Point mutations in a nanobody against a Thiohalophilus protein

The target was the polyketide cyclase/dehydrase/lipid transport protein from Thiohalophilus.

Target sequence: MVACLCPAALHAGEILHSQVRRDGDHFLIHLQMQIDVPTNAVYRQLTDYDQLHRLSEVIVSSRVIDTQGERQRVEVISEGCVLVFCRRVTQVQIATSLGQGYIRLIDDPQQSDFHSGRTLWHIAPAGHGTRVTLSADLQPRFWVPPLIGTAIFKHKLLNESTTLINNLEQRAPDVP

Starting nanobody, numbered sequentially rather than by an antibody scheme: EVQLVESGGGLVQAGGSLRLSCVASGIILDDFVFAWYRQPPGNERDWVATIFGSLTFYADSVKGRFTVSRDNAKNTLYLQMNSLEPEDTATYYCWDVDNKIWGQGTLVTVSS

This is the structural model for those sequences.
């Protein structure tokens, strides 16, 4: 017998909010998700920087290339296509676990396809699962069409967010 | 070592506004993460808002009513609280996420 009395009891994660805005050549991203996975399992999967490709369909490779204390230098190579245009993006970031569910990522402009990048994750318990908030300010080195570029990024963000939620929920039993 | 001092709390009627300040004894940088928390009487500290460079985000309960900002030249963080409700009554703390340092708190009381 199955009783579903409440939408929150539907157990599937969901995107609560997503926004992509363009400010000059900066893209401001805000994403909020509810994930039906215990907070520690979400945190461990999102900080397993050598295995991020397992959470994404666009990440070709991810790896830690250097570690100094609480800082890890992480290289992520992604590839995504819009119609017939495909773009490979390399992002090297200094990831710092700040405690209380905060993870800060700062792009290295010398090794990234971004002039600048700031990303903050906040991973916290909420209800029977986890609330994940992502905020980013990214300045690509590559050209983005001025009228449709924001819509393209938002579409990609929604697709990747859905994939992330599904993978985090499917892989949670395998997390030690 | 950085120290944080909150001020601006007090008694205000429902629907009113207050601006809280958090002055840091050291230089604050855009790459540092700061947050506001509040502790209602008899309860645990709840997250309110976070600021990181130009990025800000808020708890659902305060979104649209509260605004966090910073003035790096004055080493000061602000929390502008509008449309206050009795449920906003709490001691408000600023928190330096990078250095793991709490301020001592400032009490806000919202009367009906």
């Amino acid at each position: 017998m199955v009783a579903c009395l409440c939408p929150a009891a539907l157990h599937a994660g969901e995107i609560l909010h997503s926004q992509v805005r363009r400010d000059g050549d900066h893209f401001l991203i805000h994403l909020q998700m509810q994930i039906d996975v215990p907070t520690n399992a979400v945190y461990r999967q999102l900080t397993d920087y050598d295995q991020l490709h397992r959470l994404s369909e666009v990440i070709v490779s991810s790896r830690v290339i250097d570690t100094q204390g609480e800082r890890q230098r992480v290289e992520v190579i992604s590839e995504g296509c819009v119609l017939v245009f495909c773009r490979r993006v390399t992002q090297v970031q200094i990831a710092t676990s700040l405690g209380q569910g905060y993870i800060r990522l700062i792009d290295d402009p010398q090794q990234s396809d971004f002039h600048s990048g700031r990303t903050l994750w906040h991973i916290a318990p909420a209800g029977h699962g986890t609330r994940v908030t992502l905020s980013a300010d990214l300045q690509p080195r590559f050209w983005v069409p001025p009228l449709i570029g924001t819509a393209i990024f938002k579409h990609k963000l929604l697709n990747e967010s859905t994939t992330l939620i599904n993978n985090l929920e499917q892989r949670a039993p395998d997390v030690p | 070592e950085v120290q944080l001092v909150e001020s601006g709390g007090g008694l205000v009627q429902a629907g009113g506004s207050l601006r809280l300040s958090c002055v840091a004894s050291g230089i604050i940088l855009d790459d540092f993460v700061f947050a506001w928390y509040r502790q209602p009487p008899g309860n645990e500290r709840d997250w309110v808002a976070t600021i990181f460079g130009s990025l800000t985000f808020y708890a659902d309960s305060v979104k649209g009513r509260f605004t966090v900002s910073r003035d790096n030249a004055k080493n000061t963080l602000y929390l502008q609280m509008n449309s206050l409700e009795p449920e906003d009554t709490a001691t408000y703390y600023c928190w330096d996420v990078d250095n793991k340092i709490w301020g001592q708190g400032t009490l806000v009381t919202v009367s009906s």

All structures and binding outcomes here were predicted by computation, and none was measured.

The first mutant, V33Q in CDR1 of the nanobody, had far lower predicted affinity than the starting design. V33 had rested against L98, Y102 and L120 of the target, and with glutamine there the nanobody could no longer be placed with confidence. A longer, polar side chain probably suited that hydrophobic patch poorly. The starting design remained the template, meaning the best design so far, on which each new mutant was built.

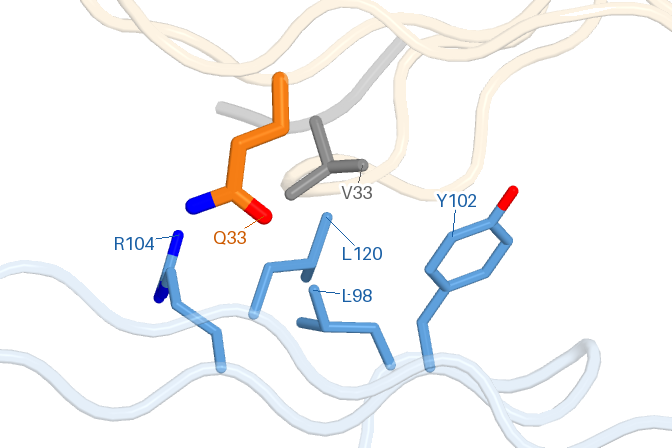
V33Q beside target L98, Y102, R104 and L120, with the old side chain gray, the new one orange and target residues blue. Each close-up shows one of several predicted models, with close polar atoms joined by dashes; the text counts only contacts that most of the models share.

D31I, also in CDR1, came out about equivalent to the template in predicted binding and was not kept. Isoleucine gave up the salt bridge to target R118, while the backbone hydrogen bond to target R104 survived. Nanobody D30 picked up a backbone hydrogen bond to R118, so either that compensated or the salt bridge had been worth little.

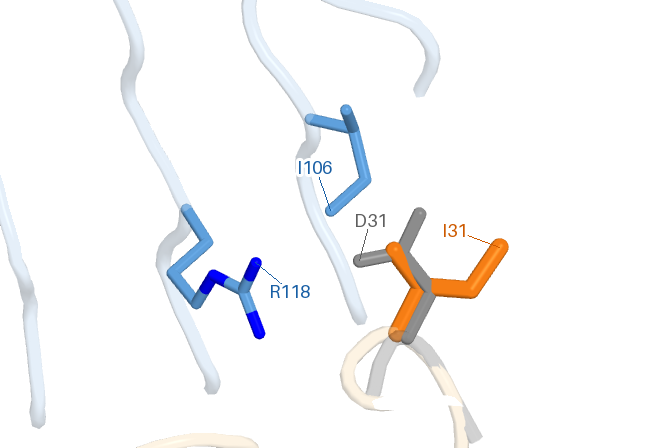
D31I with target I106 and R118.

As I read the prediction, T50N in CDR2 made no real difference to binding. Asparagine lay against target Y102 and hydrogen-bonded to it, as threonine had. Nearby, nanobody D31 came against target I106 and nanobody L55 against target R118, while V33 drew away from Y102. These shifts brought no net benefit, and threonine stayed.

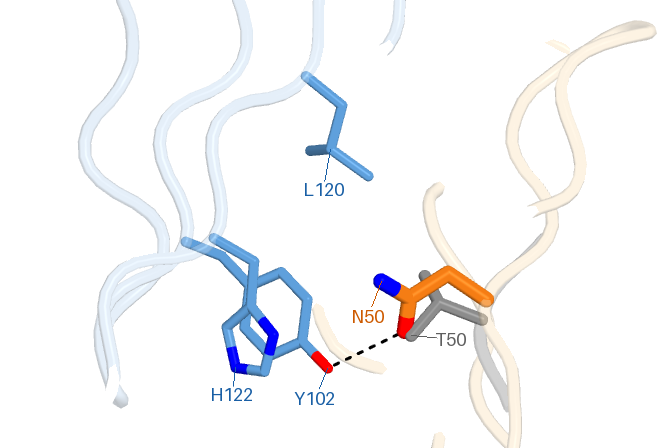
T50N with target Y102, L120 and H122.

Swapping in A35P in CDR1 left the nanobody an equally good binder in the model. Alanine had only grazed target Y102, whereas the proline ring sat properly against it. The added contact was apparently too modest to matter, or was offset by the constraint proline puts on the backbone, and the template was unchanged.

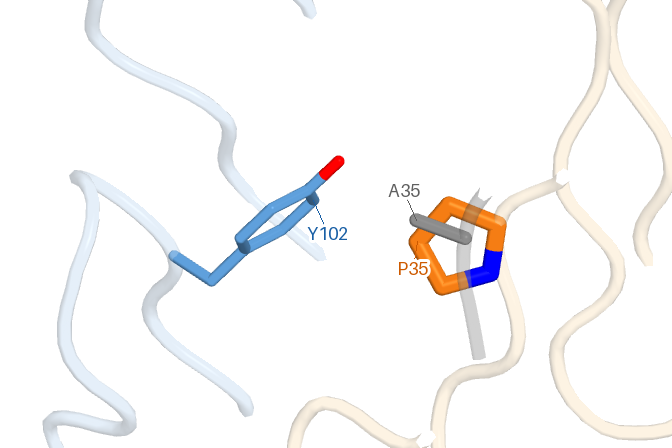
A35P next to target Y102.

For the V97E mutant in CDR3, the interface was predicted to bind far worse. Valine had covered target L98 and Y102, on the same patch as nanobody V33, and the glutamate version yielded no reliable complex. The likely cost was stripping water from a carboxylate to set it against a largely nonpolar surface. Valine was retained.

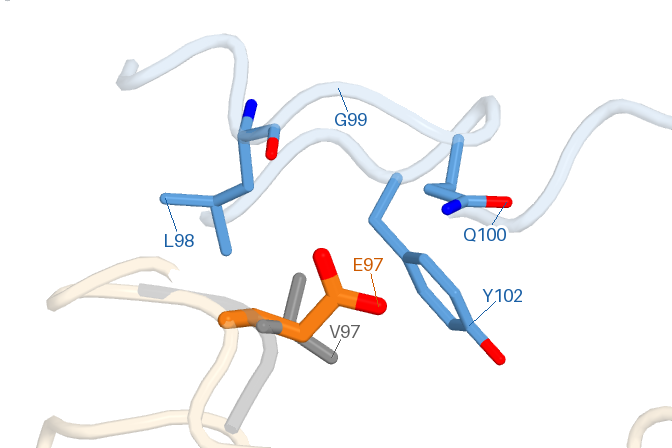
V97E with target L98, G99, Q100 and Y102.

With F52V in CDR2, predicted affinity fell far below the template's, and the mutation was dropped. The phenylalanine ring had spread across target R104, I106, R118, T119 and L120, and without it the binding mode became uncertain. Valine is hydrophobic too, so I suspect this position needed the reach and flat face of the ring, which can lie along arginine side chains as well as aliphatic ones.

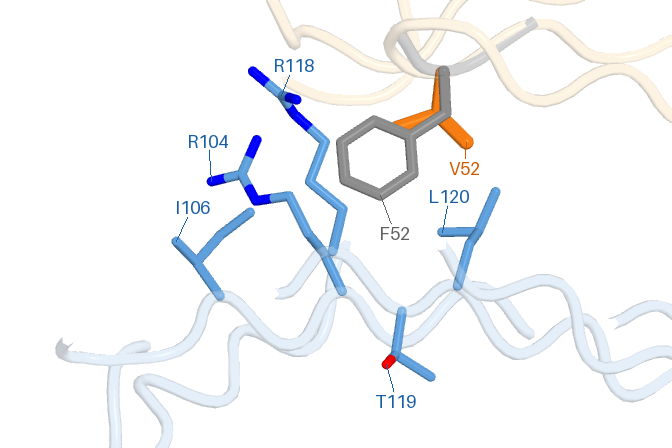
F52V laid onto the template's pose, with target R104, I106, R118, T119 and L120.

F57Y in CDR2 came out better than the template in predicted binding. Phenylalanine had contacted target H30, L120, H122, T133 and S135. Tyrosine held on to H30, H122 and T133, let go of L120 and S135, and added a hydrogen bond to H122. A ring bearing a hydroxyl plausibly suited this fairly polar, histidine-lined spot better than a bare one. F57Y became part of the template.

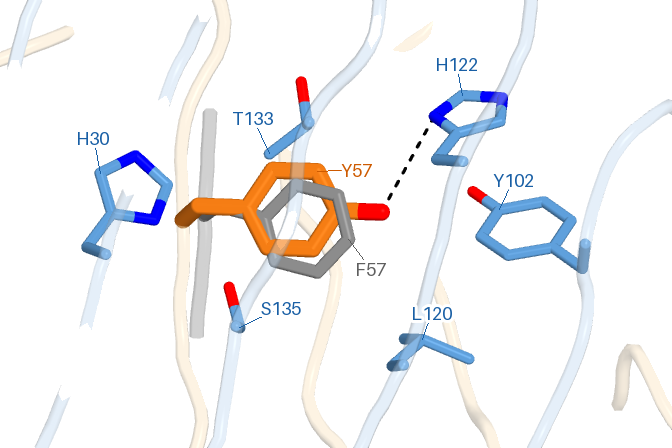
F57Y among target H30, L120, H122, T133 and S135.

I read G53S in CDR2 as a gain for predicted binding, and it was carried forward alongside F57Y. Glycine and serine both merely brushed target R118 in this comparison, so the contacts did not explain the improvement. Serine may have steadied the loop by allowing fewer backbone conformations, but that was only a guess.

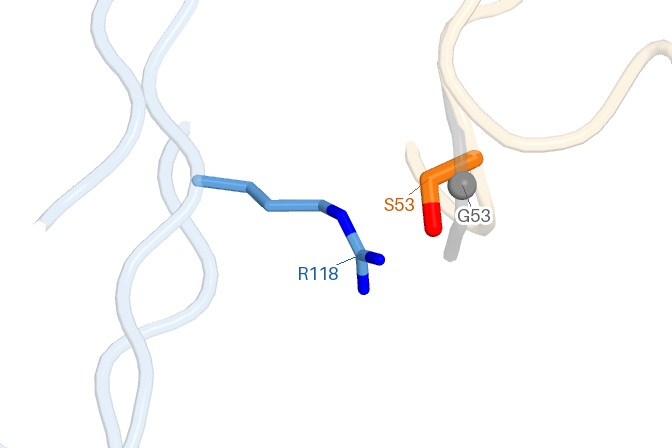
G53S next to target R118.

Introducing D98S in CDR3 left the nanobody about as strong a predicted binder as before. The salt bridge to target R104 became a hydrogen bond from serine, and nanobody K100 formed a salt bridge with target E70. The charge at position 98 thus seemed dispensable, at least with a polar link to R104 preserved and another ion pair available. The template kept its aspartate.

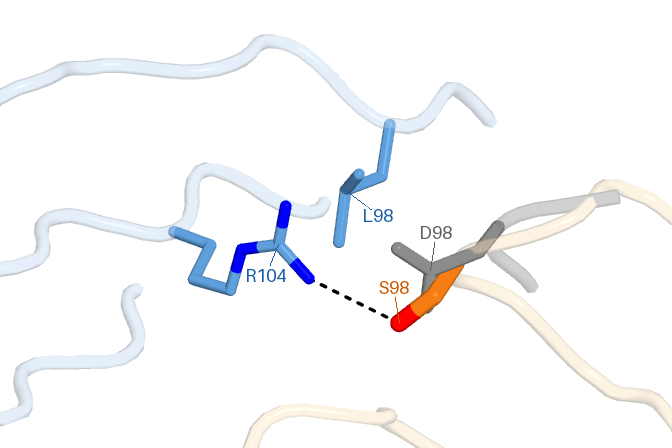
D98S with target L98 and R104.

For the T50V mutant, the modelled interface bound no differently, and the mutation was set aside. Valine has nearly the shape of threonine and still pressed on target Y102, but it could not make the hydrogen bond. Nanobody Y37 supplied one to Y102 instead. Together with T50N, this suggested that several compact side chains could serve here.

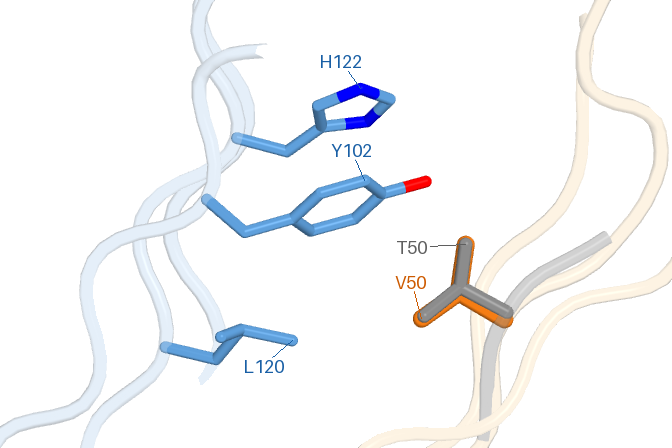
T50V with target Y102, L120 and H122.

With T56S in CDR2, predicted affinity stayed at the template's level. Neither threonine nor serine made a lasting contact with the target, although the nanobody residues on either side did. Removing a methyl group there had little to disturb, and the mutation was not adopted.

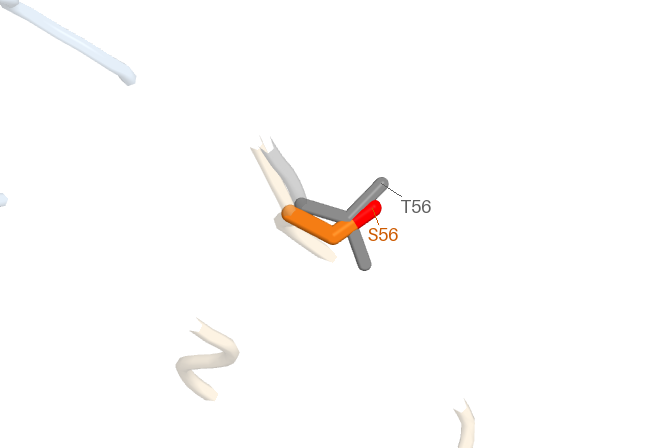
T56S, with no target residue near enough to be drawn.

D98Q came out worse than the template in computed binding and was discarded. Glutamine leaned on target L98 and R104, but made neither the salt bridge of aspartate nor the hydrogen bond of serine. Since neutral serine had been tolerated, loss of charge alone was an unlikely cause. More probably, the longer side chain was badly placed for a polar link to R104.

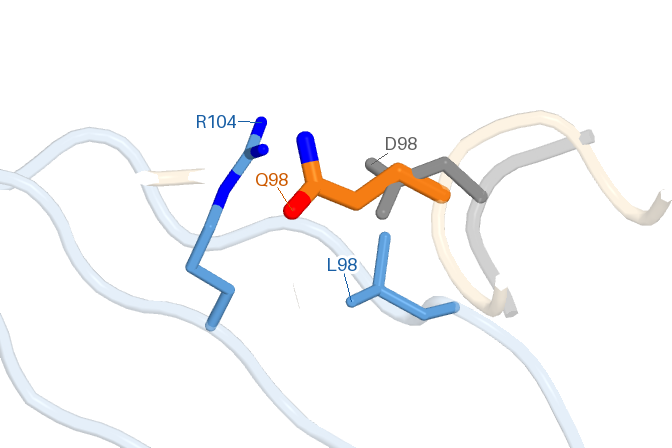
D98Q with target L98 and R104.

The way I saw it, L55Y in CDR2 was a loss for predicted binding. Leucine had lain on target S135 and A136. Tyrosine also reached target L28, I29 and H30 and hydrogen-bonded to the backbone of I29 and A136, while nanobody F52 gained contact with target S135 and K100 with target L98. However, nanobody D31 lost its backbone hydrogen bond to target R104, F52 came off that arginine, and V33 came off L98. Accommodating the tyrosine may have pulled the nanobody away from that side of the site, and the mutation was not kept.

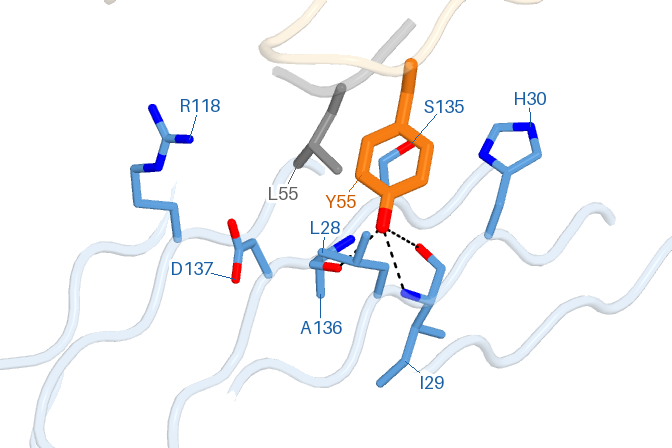
L55Y among target L28, I29, H30, S135 and A136.

Putting F32Y into CDR1 gave an equally good predicted binder. Either ring only skimmed target R104, and the added hydroxyl found no partner on the target. The position seemed peripheral to the interface, and phenylalanine remained.

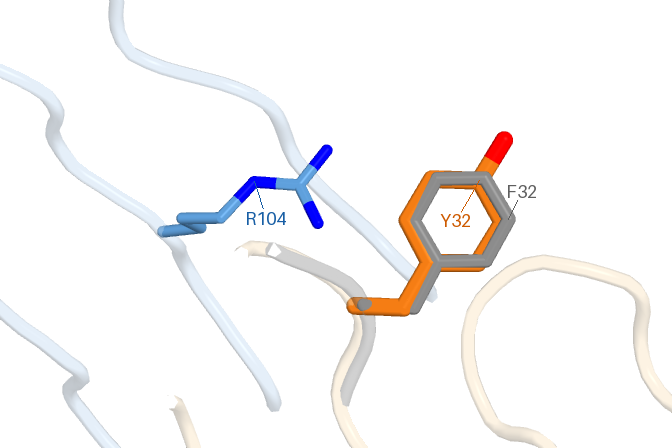
F32Y next to target R104.

For the L55F mutant, the interface was predicted to bind better. Like tyrosine, phenylalanine extended from target S135 and A136 to L28, I29 and H30, but it cost no contacts elsewhere, and nanobody K100 gained a salt bridge to target E70. The two rings differ only by a hydroxyl, so I inferred that the wider packing helped and that fitting the hydroxyl against the target backbone had been the trouble. L55F joined F57Y and G53S in the template.

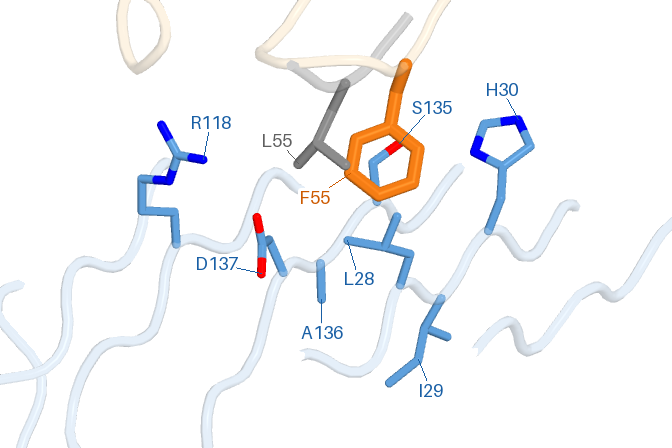
L55F among target L28, I29, H30, S135 and A136.

With Y57M, predicted affinity dropped far below that of the new template. Methionine kept only the contact with target T133, losing the packing on H30 and H122 and the hydrogen bond to H122. A hydrogen bond from nanobody S53 to target R118, present in this template, also disappeared, and a new one from nanobody K100 to the backbone of target L98 did not make up for the losses. A flexible chain seemed a poor substitute for a ring against the histidines, so tyrosine stayed.

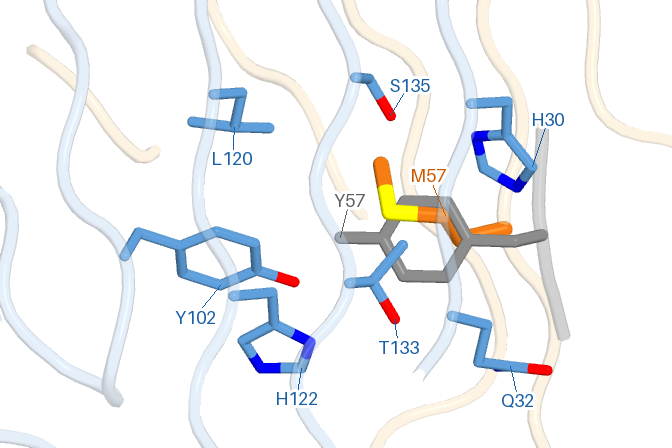
Y57M with target H30, Q32, H122 and T133.

S53Y came out level with the template in predicted binding and was not taken up. Tyrosine hydrogen-bonded to target R118, as serine had, and also lay against it. Nanobody K100 gained a hydrogen bond to the backbone of target L98, while nanobody F55 lost touch with target I29. There was evidently room for a large residue, but the gains and the loss may have cancelled.

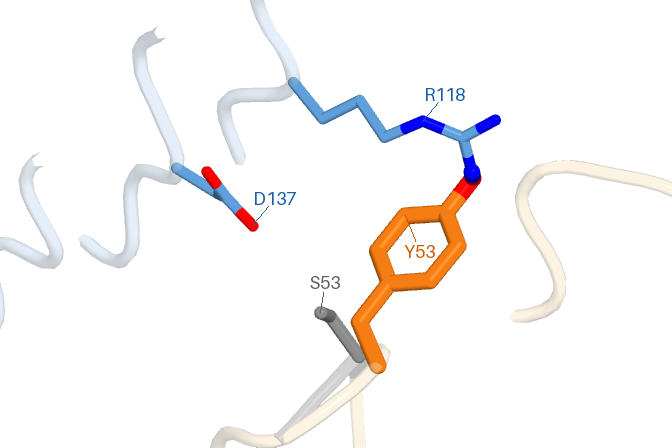
S53Y with target R118 and D137.

The best design overall carried G53S, L55F and F57Y, all in CDR2. It was predicted to bind far better than the starting nanobody, and its interface was modelled with confidence.

Final sequence: EVQLVESGGGLVQAGGSLRLSCVASGIILDDFVFAWYRQPPGNERDWVATIFSSFTYYADSVKGRFTVSRDNAKNTLYLQMNSLEPEDTATYYCWDVDNKIWGQGTLVTVSS

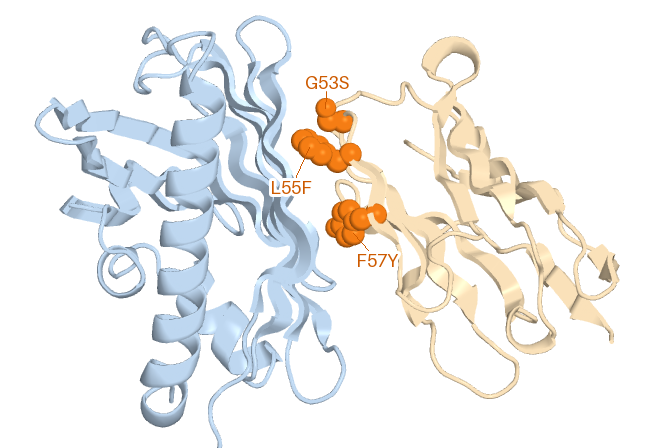
The whole final complex, with the target pale blue, the nanobody pale orange and the side chains of S53, F55 and Y57 as orange spheres.

What the predictions favored against this target was hydrophobic and aromatic cover across the face of its strands. The small nonpolar side chains of nanobody V33 and V97 suited the patch formed by target L98, Y102 and L120. CDR2 did best with rings: F52 over target R118, T119, L120 and S135, F55 spanning from target L28, I29 and H30 to S135 and A136, and Y57 against target H30, H122 and T133, with a hydrogen bond to H122.

Around that core, the predictions favored serine or tyrosine over glycine at nanobody position 53, beside target R118, and a short polar residue at 98 able to bond to target R104. Nanobody W47, D60, W95 and K100 also contacted the target, at Y102 and H122, R131, Q100 and E70 respectively, but were never mutated, so their importance went untested. Nanobody positions 31, 32, 35, 50 and 56 accepted the substitutions tried without benefit. The changes to avoid, on these predictions, were a polar or charged side chain in place of V33 or V97, loss of the ring at 52 or 57, a hydroxyl on the ring at 55, and glutamine at 98.